Nanobody variants against a Sel1 repeat family protein

The site on this Sel1 repeat family protein, from the Terrabacteria group, mixes aromatic and sulfur-containing side chains with acidic residues and stretches of loop backbone. A binder has to cover the nonpolar surface while leaving the polar groups with partners, either its own or water.

Target sequence: MSSKYDDLIRFIPALKNDDFGKWIVDHKNDGTPEHPIQFPFVSYSACVRELEHAIYEFDKNNPDMDLHNYGEILEKNGIEWGMNSMENADVSKLDATAILALLLGAVRAERFCDGALLSFLKSGAILRWLERLQEIAGKVSKDEGNSES

Starting nanobody: QVQLVESGGGLVQAGGSLRLSCAASGRTFSFILQGWYRQAPGKQRELVAAITLFGSPTYGDFVKGRFTISRGNAKNTVYLQMNSLSVEDTAVYYCAAIRLGRRVPLRLRMSDFDYWGQGTQVTVSS

Here is the predicted structure of the unmutated complex.
């Protein structure tokens, strides 16, 4: 039995052993007007780039979940868009829509803050969210497979 | 109106520590970036540290591991823990922030910051 979440949960094995990416750091800038501070940025691994693409594709293919409003979905679940709140969210109480809002929210954060996605990957948050999604998908698949025929 | 308020400045002996706090007043959404600048007499204002809503902090080169920026539990609150202070750290320290909805610039300039505090004096005696 497959579920629509298979496109995302298939990344779980790779993420357990991936190093995610490398920081690119420029130490020549000291913060003066002549040499403004340059934030480091991340060169992400192929695995992470593929995951990012898959999350965006999932959003595109599931418009009924209204995931472009991930900030509102998070807020309704008591989660603020930001590292501390999202990283510490108790996934056992979240449904699939809330998990997808976390995933999309983390991917979107990288477009505003270099390295945000890396932080969620290194903390294990993204893996925990995907494992919760796998748990949800297994329960749904099991329920459908147990229906009377 | 958003207003940034610094606290925790003061007089400290060389080798000592201070913890600066910055909080926002008024009804505000999250800032995408918050940081600290400092200005010593006769010098240009320079970045001390900044931390994004999501990312790793960044520091000015002179910090050399002595200072740590962190986010507080209260919304839009940041701290600067300053250890191993020297007389060269004497300056007015300013809290600054970039509003949510803007990308953090790859190269930070003072003009990128939307909000500034009034500053708090840090004086390190020998």
């Amino acid at each position: 039995m497959s579920s629509k979440y298979d496109d995302l949960i298939r990344f779980i094995p790779a993420l357990k052993n991936d190093d995610f990416g490398k920081w690119i750091v420029d130490h020549k800038n000291d913060g003066t007007p002549e040499h403004p501070i340059q934030f480091p940025f991340v060169s992400y691994s192929a695995c992470v780039r593929e995951l990012e693409h898959a999350i965006y594709e999932f959003d595109k293919n599931n418009p009924d979940m209204d995931l472009h409003n991930y900030g509102e979905i998070l807020e309704k679940n008591g989660i603020e868009w930001g590292m501390n709140s999202m990283e510490n969210a108790d996934v056992s109480k979240l449904d699939a829509t809330a998990i997808l809002a976390l995933l999309l929210g983390a991917v979107r954060a990288e477009r505003f803050c270099d390295g945000a996605l890396l932080s969620f990957l290194k903390s294990g948050a993204i893996l925990r969210w995907l494992e919760r999604l796998q748990e949800i998908a297994g329960k749904v698949s099991k329920d459908e497979g147990n229906s009377e025929s | 109106q958003v207003q940034l308020v610094e606290s925790g400045g003061g007089l400290v002996q060389a080798g000592g520590s201070l913890r600066l706090s910055c909080a926002a007043s008024g009804r505000t959404f999250s800032f995408i970036l918050q940081g600290w600048y400092r200005q010593a007499p006769g010098k240009q204002r320079e970045l001390v540290a900044a931390i994004t809503l999501f990312g790793s902090p960044t520091y000015g080169d002179f910090v050399k591991g002595r200072f740590t920026i962190s986010r507080g539990n209260a919304k839009n609150t940041v701290y600067l823990q300053m250890n191993s202070l020297s007389v060269e750290d004497t300056a007015v320290y300013y809290c600054a922030a970039i509003r949510l909805g803007r990308r953090v610039p790859l190269r930070l300039r003072m003009s990128d910051f939307d909000y500034w505090g009034q500053g708090t004096q840090v004086t390190v005696s020998s």

All structures and outcomes here were computed from predicted interfaces, and none was measured. Numbering is sequential along each chain rather than by an antibody scheme, and residues belong to the nanobody unless marked as the target's.

In the starting model, CDR2 lay against target W81, G82 and M83 and the nearby helices. CDR3 reached from target F112 to the target loop spanning P36 to F39.

The first variant, F54->Y in CDR2, ranked far worse than the start. F54 had sat in a largely nonpolar pocket formed by target W81, G82, M83, A109, C113, A116 and F120. With tyrosine, the nanobody could not be placed reliably. The only addition was a hydroxyl, which may have been costly to bury in such surroundings.

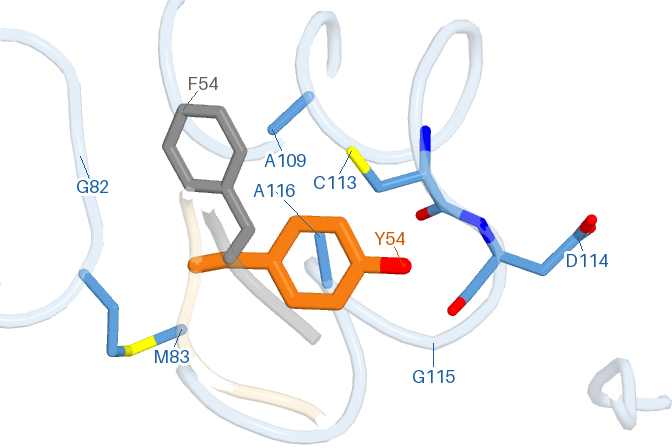
F54->Y laid onto the earlier design's pose near target M83, A109, C113 and A116, with the old side chain gray, the new one orange and target residues blue. Each close-up shows one of several predicted models, with close polar atoms joined by dashes; some don't hold up in repeat predictions, and the text doesn't count them.

L108->W in CDR3 made predicted binding much weaker. The leucine had rested against target F39 while its backbone hydrogen-bonded to that of target I37. No dependable pose emerged for the variant, possibly because the bulky indole could not fit while the two backbones stayed paired.

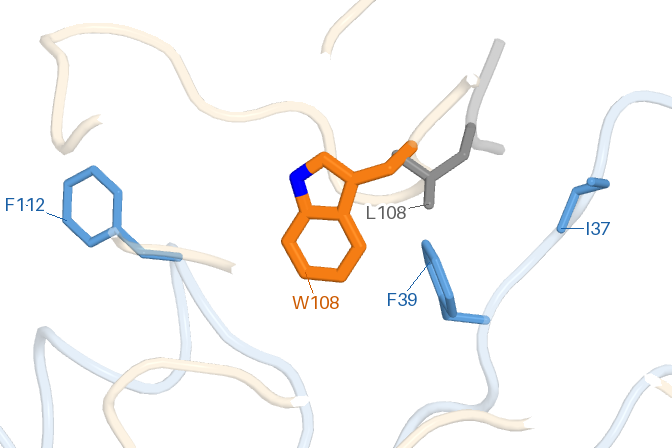
L108->W with target I37, F39 and F112.

With S30->F in CDR1, the modelled interface deteriorated. The serine had made no steady contact, and the phenylalanine only grazed target E80. Meanwhile the backbone hydrogen bond between L53 and target M83 disappeared, so the ring seems to have disturbed neighbouring CDR2 for little in return.

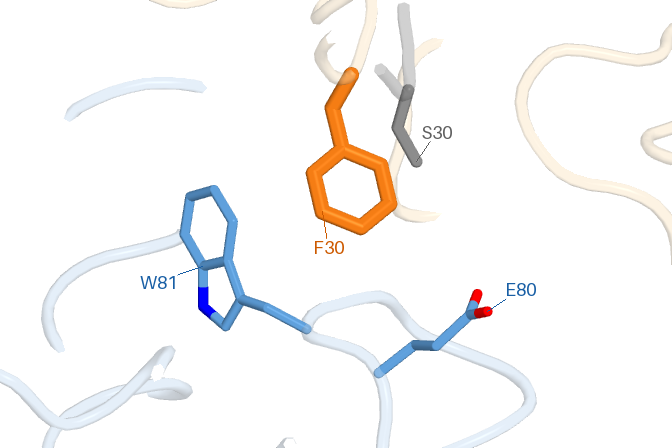
S30->F beside target E80 and W81.

R103->W in CDR3 was predicted to be very harmful. The arginine had formed a salt bridge with target D114, hydrogen-bonded to the backbone of target R111 and lain against target F112. Tryptophan offers a broad surface but no positive charge, which may be why the model no longer settled on a binding pose.

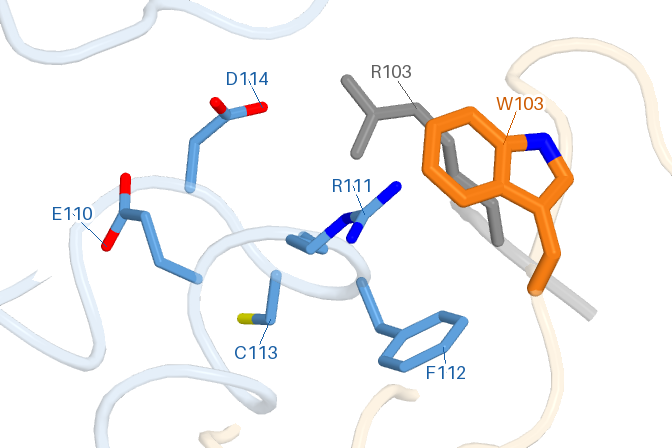
R103->W with target R111, F112 and D114.

L106->G, also in CDR3, ranked about the same as the start, which remained the best design so far. Glycine gave up the leucine's packing on target Q38 but kept the backbone hydrogen bond with target F39. Elsewhere, R107 stopped packing on target Q38 and I32 gained contact with target W81. The leucine side chain appeared dispensable.

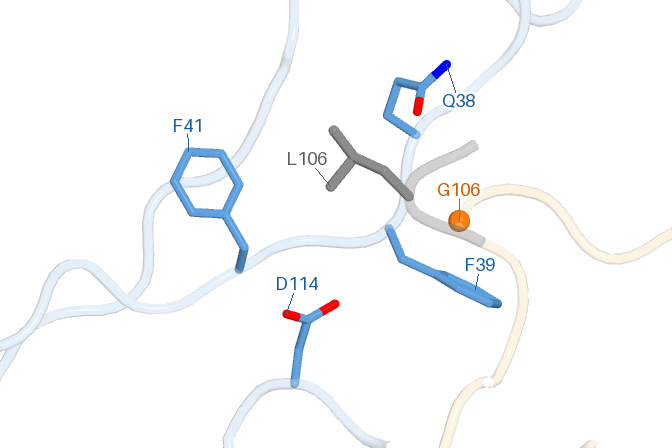
L106->G with target Q38, F39, F41 and D114.

The variant carrying L53->V in CDR2 was predicted to bind far worse. L53 had covered target W81 and G82 and paired its backbone with that of target M83. The variant's placement was too uncertain to read contacts from. Valine is shorter and branches next to the backbone, so it may have compromised both the reach and the hydrogen bond.

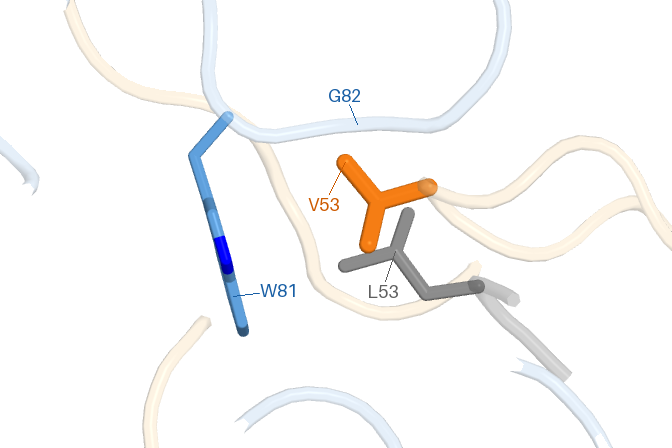
L53->V beside target W81 and G82.

G55->N in CDR2 and L106->I in CDR3, made together, improved the modelled interface, and both were carried forward. Where G55 had lacked a steady partner, asparagine leaned on target M83 and hydrogen-bonded to target N84. I106 packed against target F39 in place of target Q38 and lost the backbone hydrogen bond. Packing also lapsed between L47 and target I37, V104 and target F39, and R107 and target Q38. The asparagine, an amide well suited to pairing with another amide, was a plausible source of the gain, but neither substitution was tested alone.

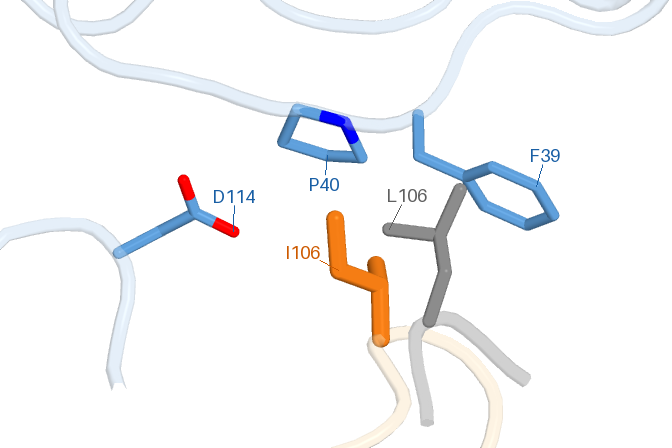
L106->I with target F39, P40 and D114, the old binder laid onto the new pose.

Combining F54->I in CDR2 with R103->Y in CDR3 gave a variant that ranked far worse than the new best design so far. It had no trustworthy pose. The pair removed both the aromatic ring from the pocket around target M83 and F120 and the charge facing target D114. Either loss might have been enough, and their shares could not be separated.

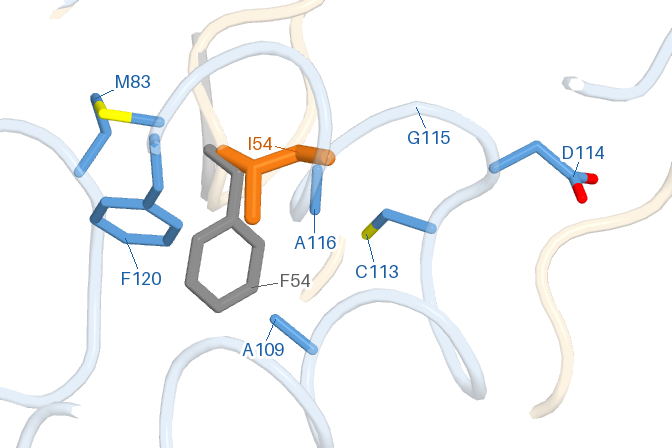
F54->I laid onto the earlier design's pose, among target M83, A109, C113, A116 and F120.

S56->I in CDR2 strengthened predicted binding and became part of the best design so far. The serine had only brushed target D114 and S119, whereas isoleucine packed against target W23 and G115. A branched hydrocarbon probably suited the indole and the exposed backbone at the glycine, extending the nonpolar contact next to the F54 pocket.

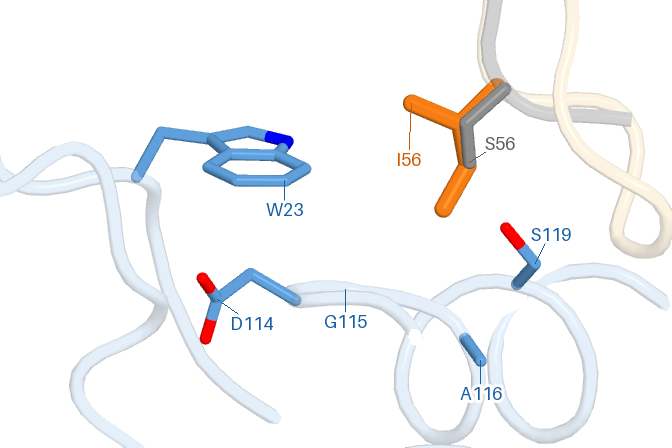
S56->I with target W23, D114, G115 and S119.

At the same position, I56->H ranked worse, and isoleucine stayed. Histidine still reached target W23 but no longer packed on target G115. Contact with the tryptophan alone was apparently not enough, and the flat, more polar ring may have filled this spot less well.

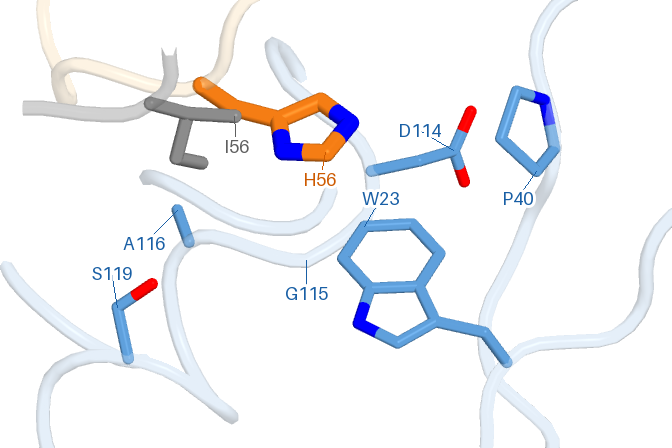
I56->H with target W23, P40, D114 and G115.

Q34->M in CDR1 together with R107->F in CDR3 left predicted binding about unchanged, and neither was kept. Position 34 had no steady contact before or after. R107 had by now only skimmed target P36, I37 and Q38, while phenylalanine settled against target N29, P36 and Q38. I32, however, lost its contact with target C113. The changes may have offset each other, or the new packing on this fairly polar loop may have been worth little.

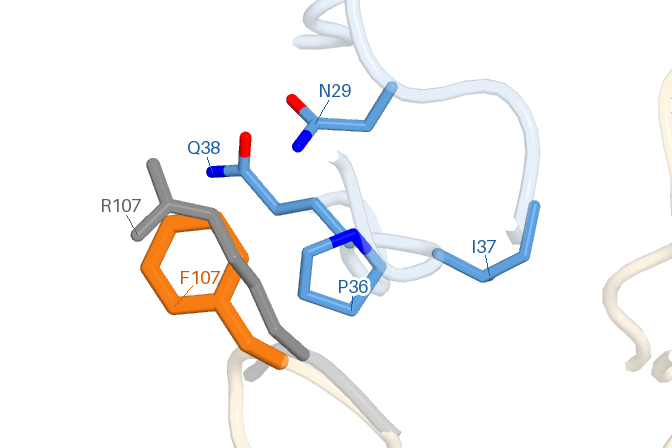
R107->F with target N29, P36, I37 and Q38, the old binder laid onto the new pose.

F54->W in CDR2 was predicted to bind worse. Tryptophan touched the same pocket residues as phenylalanine, and I32 shifted from target C113 to target F112. These contacts did not clearly explain the decline, although the larger ring may have fitted only with some strain.

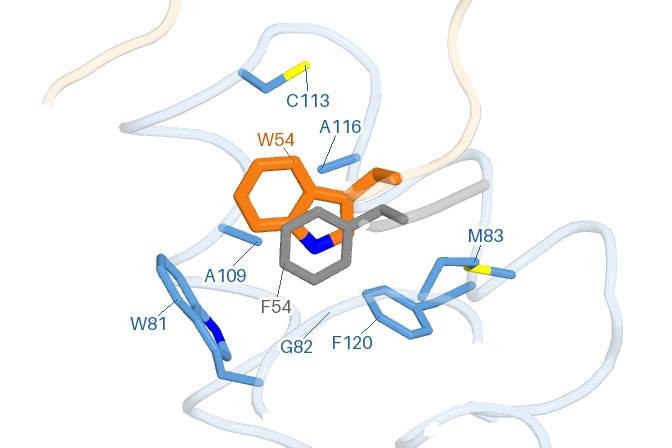
F54->W among target W81, M83, A109, C113, A116 and F120.

G101->D in CDR3 was predicted to be harmless but no help, and was not retained. Both residues barely reached target F112, and the contact between I32 and target C113 dropped out. Position 101 seemed peripheral enough to carry a charge without burying it.

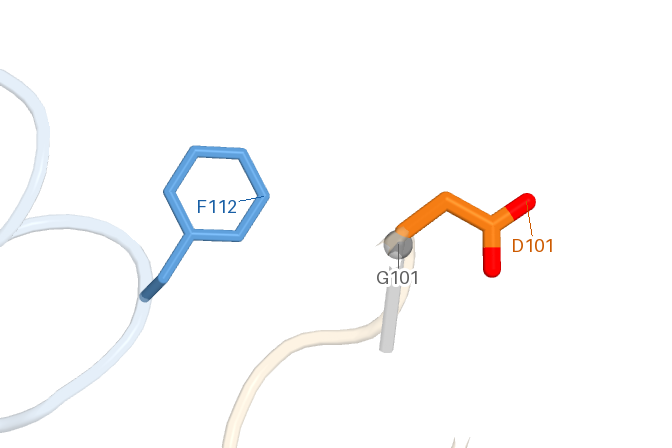
G101->D near target F112.

When F54->Y and N55->Y were made together in CDR2, the modelled interface deteriorated sharply. Y54 occupied the pocket and made a backbone hydrogen bond to target S119, but lost contact with target W81. Y55 stayed against target M83 without the hydrogen bond to target N84, and I32 came away from target C113. Tyrosine at 54 had already ranked far worse alone, so it probably contributed, while the cost of replacing the asparagine remained unresolved.

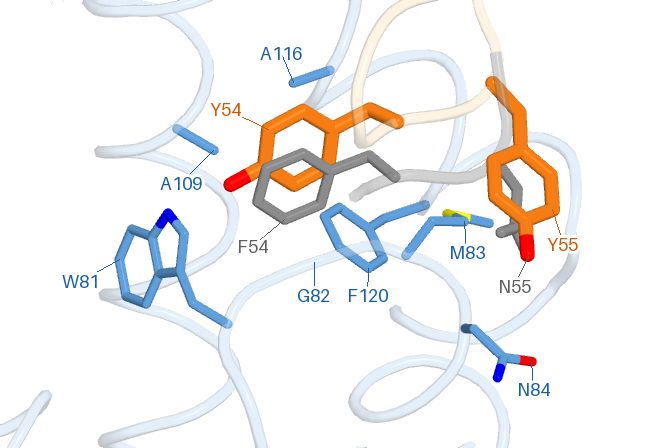
F54->Y and N55->Y with target W81, M83, N84 and F120.

I106->G in CDR3 ranked better and was carried forward. In the best design so far, the isoleucine had been left with only glancing contacts to target Q38, P40 and D114. Glycine formed backbone-to-backbone hydrogen bonds with target Q38 and F39. Other residues closed in on the same loop: L47 packed on target Q38, I56 reached target F39, and T58 hydrogen-bonded to the backbone of target Q38. Removing a branched side chain probably let the main chains approach each other. Glycine had made no difference when it replaced leucine, which already had the bond to target F39, so the gain may partly reflect recovery of that bond, or may have depended on N55 and I56.

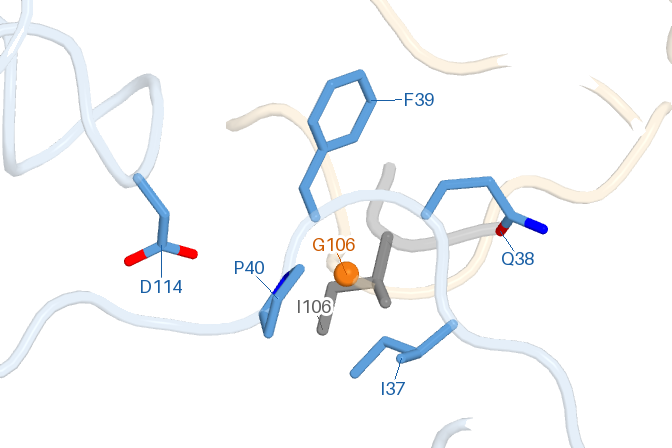
I106->G with target I37, Q38, F39, P40 and D114.

R102->E in CDR3 made no appreciable difference to the ranking and was left out. Arginine and glutamate alike had only marginal contact with target F112. Tolerance of a full charge reversal suggested that this side chain mostly faced solvent.

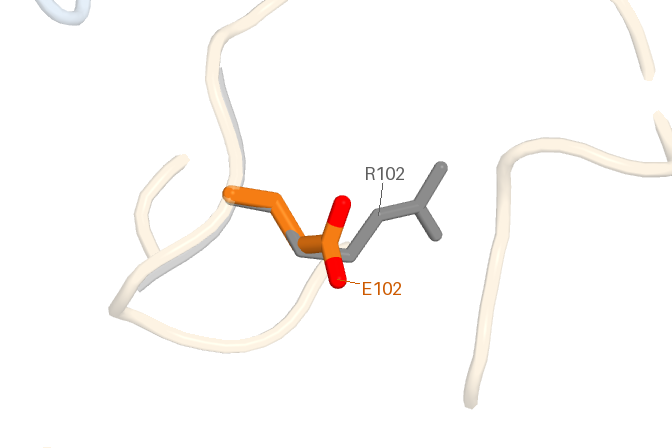
R102->E, with no target residue close enough to be drawn.

The best design overall was the one produced by I106->G. It differed from the start by G55->N, S56->I and L106->G, ranked far better than the start, and had a confidently predicted interface.

Final nanobody: QVQLVESGGGLVQAGGSLRLSCAASGRTFSFILQGWYRQAPGKQRELVAAITLFNIPTYGDFVKGRFTISRGNAKNTVYLQMNSLSVEDTAVYYCAAIRLGRRVPGRLRMSDFDYWGQGTQVTVSS

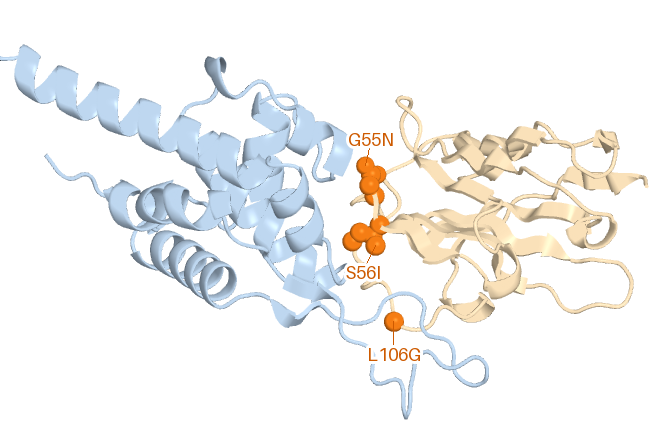
The whole final complex, with the target pale blue, the binder pale orange and the side chains that differ from the start as orange spheres.

Taken together, the predictions favored a binder anchored through CDR2. Position 54 did best with phenylalanine in the pocket lined by target M83, A109, C113, A116 and F120. Around it, the preferred design had leucine at 53 against target W81, a small amide at 55 able to hydrogen-bond to target N84, and a branched aliphatic side chain at 56 against target W23 and G115. The evidence for N55 came only from paired substitutions.

In CDR3, the predictions favored arginine at 103 facing target D114, leucine at 108 against target F39, and glycine at 106, where backbone pairing with target Q38 and F39 seemed to matter more than a side chain. The final model also held salt bridges from K75 to target E80 and from R107 to target D30, whose value was not tested separately.

The predictions argued against a hydroxyl or a larger ring at 54, valine at 53, histidine at 56, phenylalanine at 30, and tryptophan at 103 or 108. Acidic residues at 101 or 102, and the paired substitutions at 34 and 107, were tolerated without benefit. No variant that introduced an aromatic side chain improved the modelled interface, despite the many aromatic residues in the site.